# Editing a minibinder against a death-on-curing family protein

The target, a death-on-curing family protein from Actinomycetes: MTSHLTVDEAKRFLGRYGFFVRDEGLLAAAVTRPGTSIMGQDAFVSLELKAAVLLGSAARNHPLVDGNKRTSWTLMVLFLWLNGYQHDFDTDSAFDLVVGVAAGRLSLEESSARIADHMVPRES

The starting design, a 64-residue minibinder: MEDDEDKENDKRWIEKSIYIQRVGAKKMTFKILISILAEVGKNILYTLEEVEEIVEEKIEEEKQ

Predicted starting complex, target first:
Amino acid sequence: MTSHLTVDEAKRFLGRYGFFVRDEGLLAAAVTRPGTSIMGQDAFVSLELKAAVLLGSAARNHPLVDGNKRTSWTLMVLFLWLNGYQHDFDTDSAFDLVVGVAAGRLSLEESSARIADHMVPRES
Amino acid sequence: MEDDEDKENDKRWIEKSIYIQRVGAKKMTFKILISILAEVGKNILYTLEEVEEIVEEKIEEEKQ
């Protein structure tokens, strides 16, 4: 059972966060993409793959005037949190992930593997 | 599209988001986390001490 960020949650967060949304359709596409179904099956099966898709779509779709990398990172963190995970990235490894994804230097396979390596179950 | 100031702000934000998770991890719900991230995001220049105070305030508010 995967919990997904809603478009409304993302929009409300960004309004409070102070980033100006340039294209709400692109934001909605990025936020909804992890839950994409093709022929009744999840297009992105694992939690880390879904997280990587969210990160990449938000970073590269450019839905905001500014802060797309910061937003993509934040949405990915929130997505993991919704699903019972935190992460143990340090600042440099997190930055390298986000920049590499935004620049198109990391494949989805590579970014999902890095996320998987750093996912930590939250204590209940 | 990216310049040196933007990269520095991205790195500062990532550092703060990591810190927020660490100081509040066992006491935070999703609602608390999103509220903290939104508040801290308003001012990229918050110190880590100020961030910790915001975390504590938001956790305490949730209990009320």
């Amino acid at each position: 059972m995967t919990s997904h960020l809603t478009v409304d949650e993302a929009k409300r967060f960004l309004g409070r966060y102070g980033f100006f949304v340039r294209d709400e359709g692109l934001l909605a596409a990025a936020v909804t993409r992890p839950g994409t179904s093709i022929m009744g099956q999840d297009a992105f099966v694992s939690l880390e793959l879904k997280a990587a898709v969210l990160l990449g779509s938000a970073a590269r779709n450019h839905p905001l005037v500014d802060g797309n990398k910061r937003t993509s990172w934040t949405l990915m963190v929130l997505f993991l949190w919704l699903n019972g995970y935190q992460h143990d990235f340090d600042t440099d490894s997190a930055f390298d992930l986000v920049v590499g994804v935004a620049a198109g230097r990391l494949s989805l396979e590579e970014s999902s593997a890095r996320i998987a390596d750093h996912m930590v179950p939250r204590e209940s | 599209m990216e310049d040196d100031e933007d990269k520095e702000n991205d790195k500062r934000w990532i550092e703060k988001s990591i810190y927020i998770q660490r100081v509040g991890a066992k006491k935070m719900t999703f609602k608390i986390l999103i509220s903290i991230l939104a508040e801290v995001g308003k001012n990229i220049l918050y110190t880590l001490e100020e961030v910790e105070e915001i975390v504590e305030e938001k956790i305490e508010e949730e209990k009320q």

The site is mostly helical. Binder helix 1 runs past the target's charged Asp66, Lys69, Arg70 and Asp92, with Ile14 resting against target Trp73 and Phe95. Binder helix 2 lays Phe30, Leu33 and Leu37 on a hydrophobic patch around target Leu78 and Trp81, then continues toward target Arg16 and Tyr17.

Every structure and binding outcome here is computed, not measured. Each mutant is made from the parent, the best design so far, and compared with it.

1. With D6F, E15D and F30W in place, the binder is predicted to underperform the parent. Phe6 lies against target Lys69 but gives up the salt bridge to target Arg70, while Asp15 gains a hydrogen bond to target Thr91. Trp30 touches the same four target residues as phenylalanine: Leu5, Leu78, Trp81 and Leu82. The lost charge pair or the bulkier ring could be responsible.

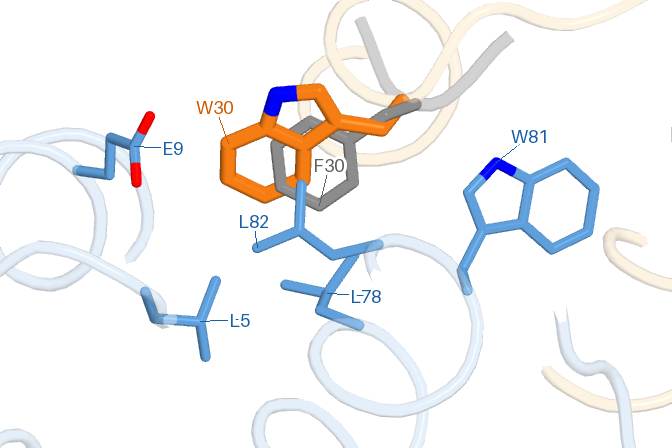
F30W near target Leu5, Leu78, Trp81 and Leu82, with the old side chain gray, the new one orange and target residues blue. Only one of the repeated predictions is pictured each time, with dashes for its possible hydrogen bonds; only those that persist from model to model count as bonds in the text.

2. L33I and G41T leave the design a far weaker predicted binder. Leu33 normally covers target Leu78 and Trp81, and Gly41 just grazes target Tyr17, but the mutant yields no reliable bound structure to inspect. Both new residues branch at the beta carbon, which may sit awkwardly in helix 2.

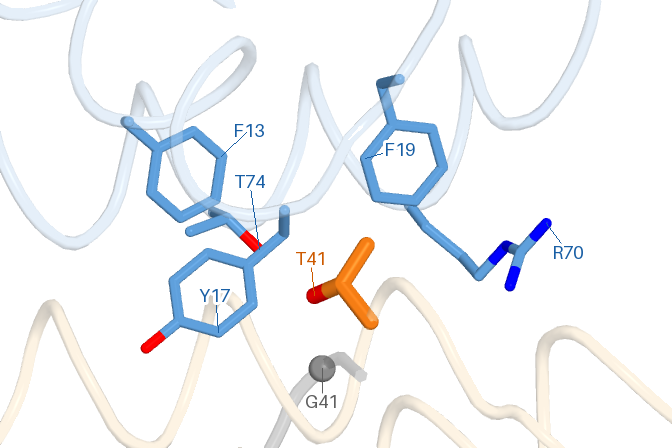
G41T with target Tyr17, Phe19 and Arg70.

3. Here D6E, K26G and G41M raise predicted binding. Glu6 keeps the salt bridge to target Arg70, and Gly26 gives up the loop's bridge to target Glu123. Met41 reaches target Tyr17, Phe19 and Arg70, where glycine had almost no contact. Filling that space with a flexible, nonpolar chain is the likeliest source of the gain, though it is not tested alone. This mutant becomes the parent.

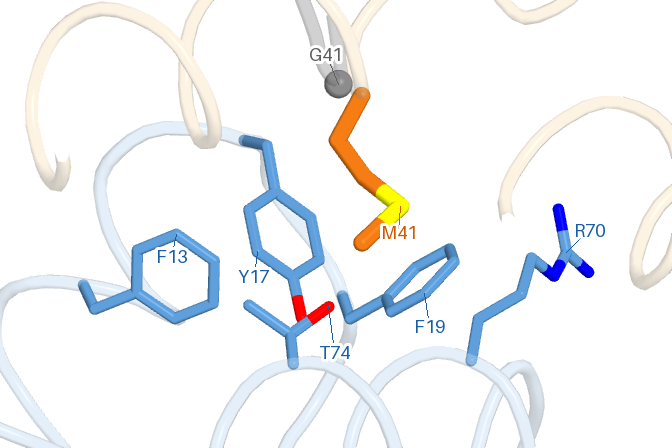
G41M with target Tyr17, Phe19 and Arg70.

4. With D10T and K11R, the binder outperforms the parent in the prediction. Thr10 touches only target Lys69, losing aspartate's salt bridges to Lys69 and Arg70 and its contact with Phe95. Arg11, like lysine, pairs with target Asp92 and lies against Phe95. The contacts do not explain the gain, although a neutral residue at position 10 may be cheaper to bury. Both edits carry forward into the parent for the next mutant.

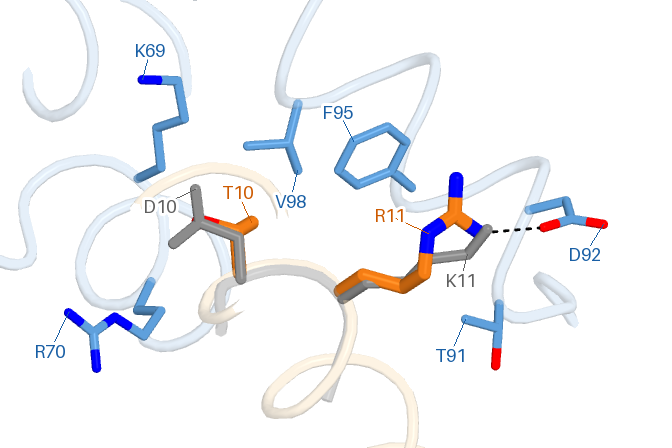
D10T and K11R with target Lys69, Arg70, Asp92 and Phe95.

5. R11L, F30Y and L33W make for a weaker binder in the model. Leu11 still meets target Phe95 but cannot pair with Asp92. Tyr30 loses target Leu5, and Trp33 adds target Val77 while binder Leu37 loses its contact with target Leu78. Larger rings may crowd this patch, but the missing salt bridge is also a suspect.

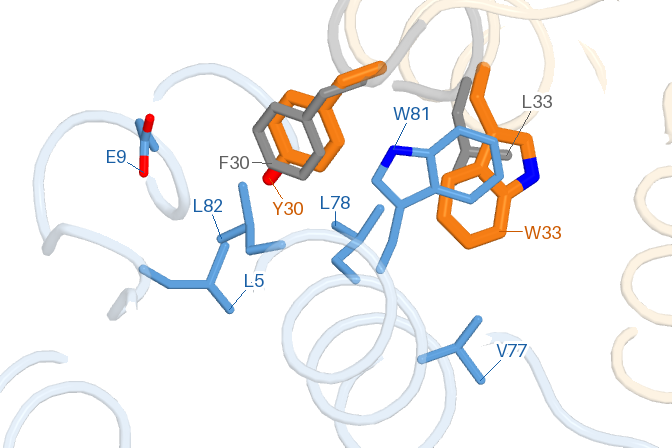
F30Y and L33W with target Leu5, Val77, Leu78 and Trp81.

6. Here N9E, M28F and K42D sharply lower predicted binding. Glu9 forms a salt bridge to target Arg70 but sits near the like-charged Asp66. Phe28 swaps packing on target Trp81 for a backbone hydrogen bond, and Asp42 leaves target Tyr17 to pair with Arg16. Binder Ala38 and Met41 also lose their contacts with target Arg16 and Phe19, respectively. The new salt bridges apparently cannot pay for the repulsion and lost packing.

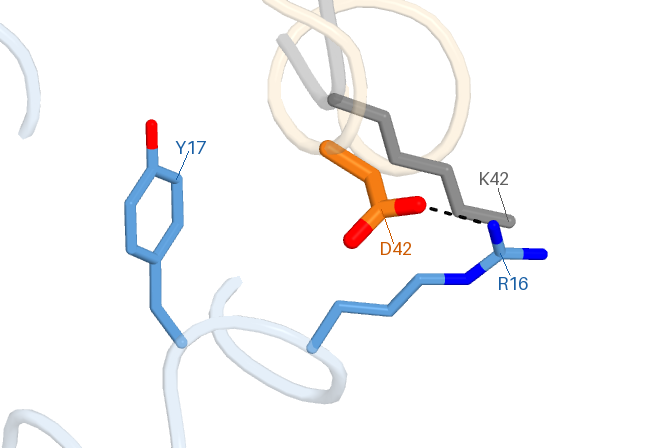
K42D with target Arg16 and Tyr17.

7. Carrying F30L and M41Y, the binder is predicted to fall far behind the parent. Leu30 keeps target Trp81 and Leu82 but no longer reaches Leu5 or Leu78, suggesting it underfills the patch. Tyr41 touches the same target residues as methionine, so any cost of its rigid ring is not evident from the contacts.

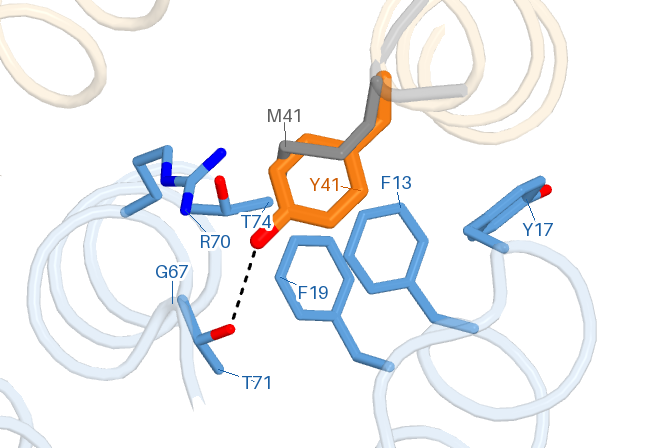
M41Y with target Tyr17, Phe19 and Arg70.

8. N9D and A25G leave the design about as good a predicted binder. Asp9 rests against target Arg70 as asparagine does, without forming a salt bridge. Loop residue 25 only brushes the target before and after, first at Glu123 and then at Trp81. The parent stays.

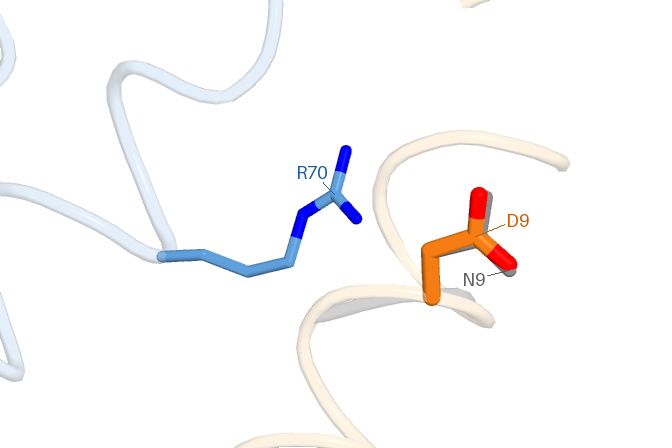
N9D with target Arg70.

9. Here K7R, N9D and W13Y keep predicted binding roughly steady. Arg7 lies on target Phe95 as lysine does, and Asp9 now only skims target Arg70. Tyr13 preserves tryptophan's contact with Arg70 and hydrogen bond to target Thr74, and adds target Trp73. Either aromatic with a polar group seems able to do this job. The parent is again retained.

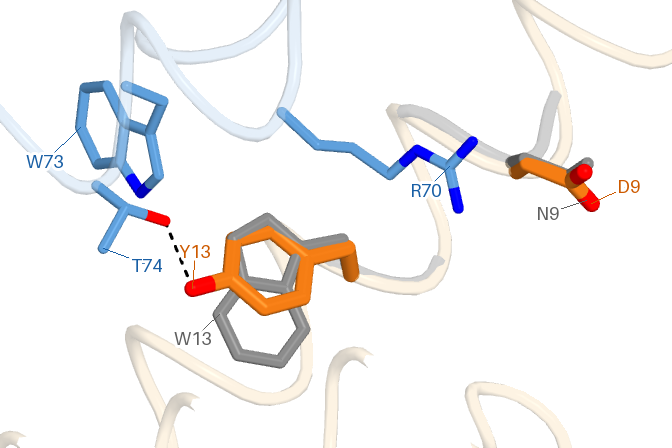
W13Y and N9D with target Arg70, Trp73 and Thr74.

10. With R11K and I18Y, the binder underperforms the parent by a wide predicted margin. Lys11 meets target Thr91 and Phe95 but misses the Asp92 salt bridge. Tyr18 leaves isoleucine's place on target Asp90 and Thr91 for His87, and binder Gln21 loses both target Gln86 and its hydrogen bond to the His87 backbone. Since earlier parents carried Lys11, the bulky tyrosine is the stronger suspect.

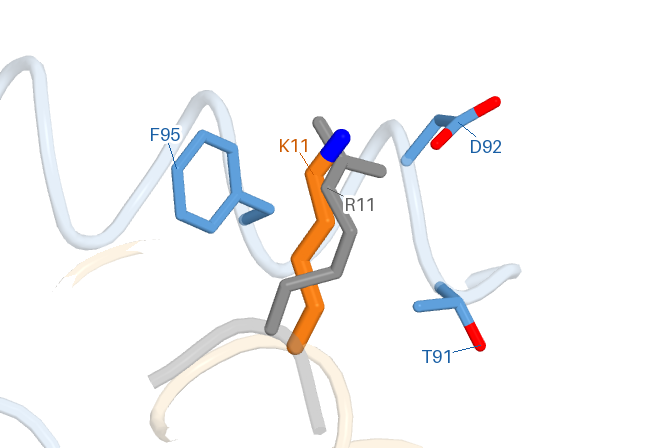
R11K with target Thr91, Asp92 and Phe95.

11. R11M and L33A leave a much weaker binder in the prediction. Met11 lies on target Thr91 and Phe95 but has no charge to offer Asp92. Ala33 loses steady contact with the target, probably leaving a gap where leucine covered Leu78 and Trp81.

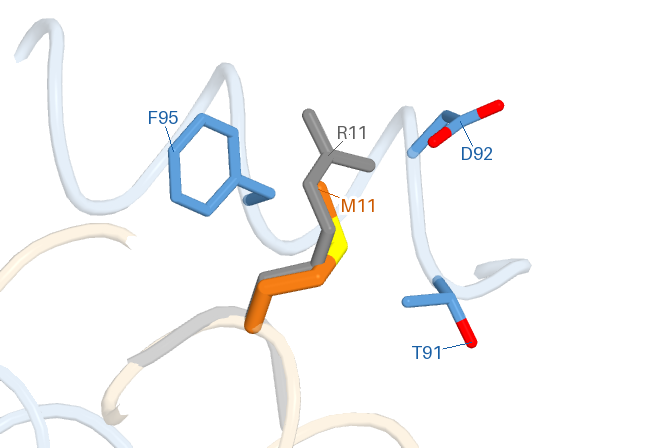
R11M with target Thr91, Asp92 and Phe95.

12. Here R11S, W13Y and F30V lower computed binding. Ser11 keeps target Phe95 but drops the Asp92 salt bridge, and Val30, like leucine before it, falls short of target Leu5 and Leu78. Tyr13 repeats its contacts from mutant 9, so the other two edits more likely account for the loss.

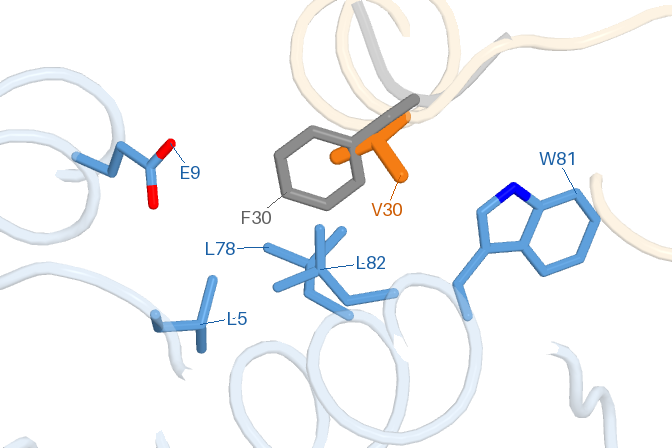
F30V with target Leu5, Leu78, Trp81 and Leu82.

13. With N9F, W13K and K42R, the binder is expected to do far worse than the parent. No trustworthy complex emerges. In the parent, Asn9 and Trp13 lie against target Arg70 and Lys42 against target Tyr17. Lys13 would remove an aromatic ring and put a positive charge beside Arg70, a plausible but unisolated cause.

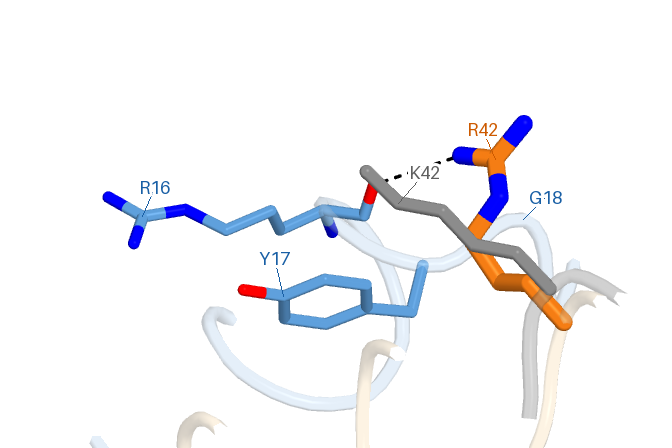
K42R with target Arg16 and Tyr17.

14. R11K, T29I and L33A make the design a far weaker predicted binder. This time Lys11 keeps the salt bridge to target Asp92, and loop residue 29 only grazes target Trp81 as either threonine or isoleucine. Ala33 touches Trp81 but loses target Leu78. Together with mutant 11, this points to a need for leucine's bulk.

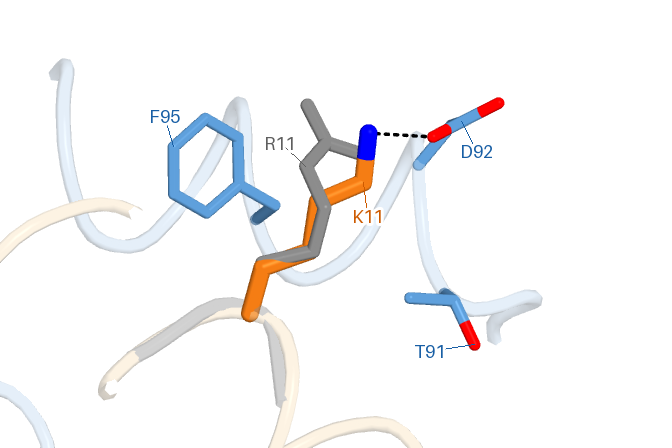
R11K with target Thr91, Asp92 and Phe95.

15. Here K7E and L33I reduce predicted binding. Glu7 still lies on target Phe95, though its charge is reversed. Ile33 keeps target Trp81 but loses Leu78. Isoleucine matches leucine in size, so shape may matter here too.

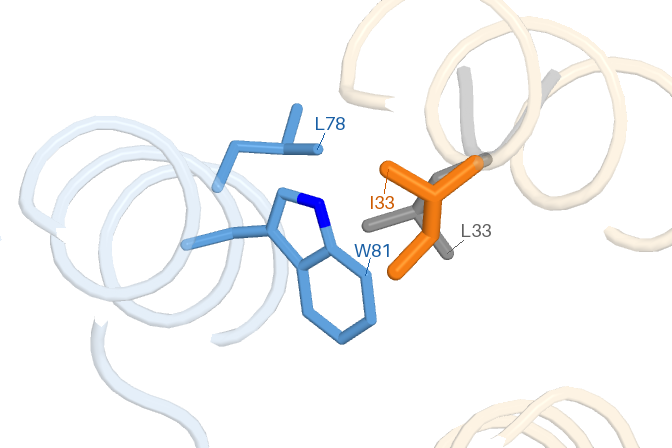
L33I with target Leu78 and Trp81.

16. With E6Y, N9D and I44Y, the binder trails the parent in the model. In this parent Glu6 pairs with target Lys69, whereas Tyr6 finds no lasting contact, and binder Thr10 loses Lys69 as well. Asp9 loosens its touch on target Arg70, and Tyr44 loses isoleucine's faint contact there. As in mutant 1, replacing the acid at position 6 with a ring accompanies a decline.

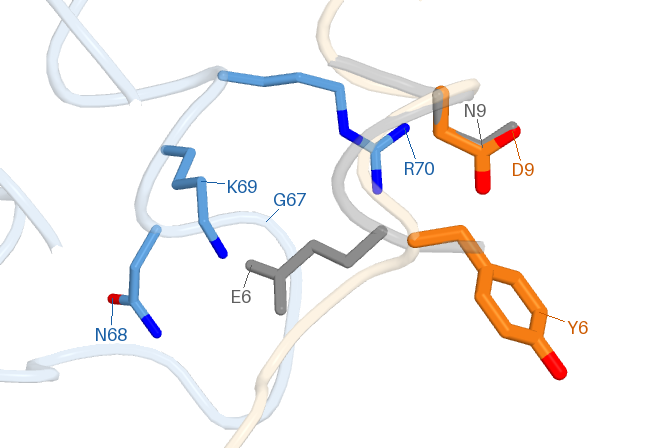
E6Y and N9D with target Lys69 and Arg70.

17. N9D and M41Y leave the design a weaker predicted binder. Asp9 stays against target Arg70. Tyr41 keeps target Phe19 and Arg70, and trades Tyr17 for Phe13 and a hydrogen bond to Thr71, while binder Ala38 loses target Arg16. N9D appeared harmless in mutants 8 and 9, so tyrosine probably fits this spot less well than methionine.

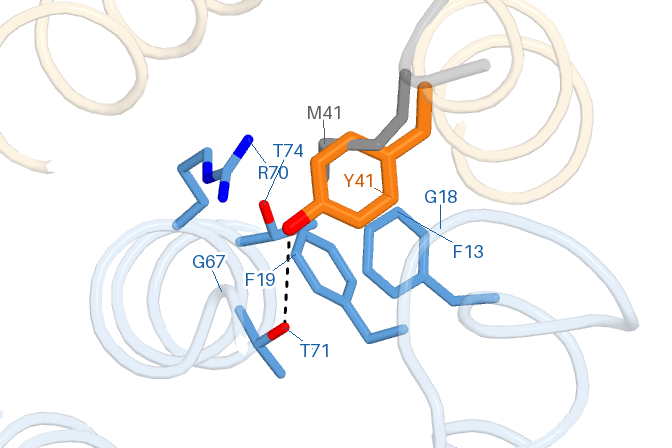
M41Y with target Phe13, Phe19, Arg70 and Thr71.

The best design overall is mutant 4, which carries D6E, D10T, K11R, K26G and G41M. It is predicted to bind far better than the start, with a confidently modelled interface.

Its sequence: MEDDEEKENTRRWIEKSIYIQRVGAGKMTFKILISILAEVMKNILYTLEEVEEIVEEKIEEEKQ

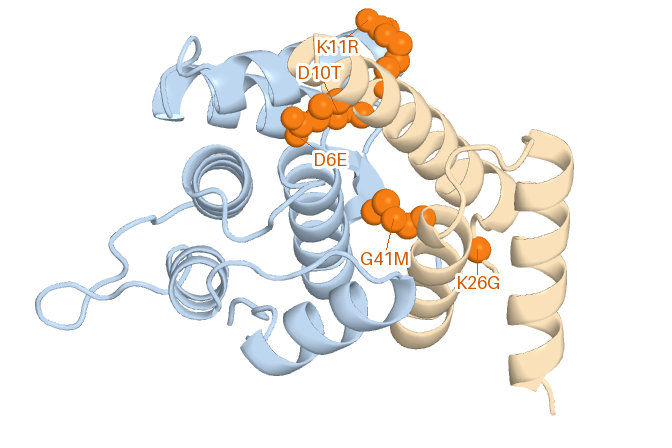
The final complex, with the target pale blue, the binder pale orange and side chains that differ from the start as orange spheres.

So what does this target want? The predictions favor closely fitted hydrophobic side chains on binder helix 2: Phe30 and Leu33 over target Leu78 and Trp81, and a flexible Met41 against target Tyr17, Phe19 and Arg70. Binder Ile14 and Leu37 also pack against the target, but are never varied.

On helix 1, they favor an acid at position 6 near target Lys69 and Arg70, threonine at 10 together with arginine at 11 for target Asp92, and tryptophan or tyrosine at 13 to hydrogen bond with target Thr74. Position 18 seems best left as isoleucine, with Gln21 free to reach the backbone of target His87.

The predictions argue against shrinking, enlarging or beta-branching the residues at 30 and 33, against threonine or tyrosine at 41, and against trading packing for extra salt bridges. Because every mutant combines edits, each single-position preference remains an inference.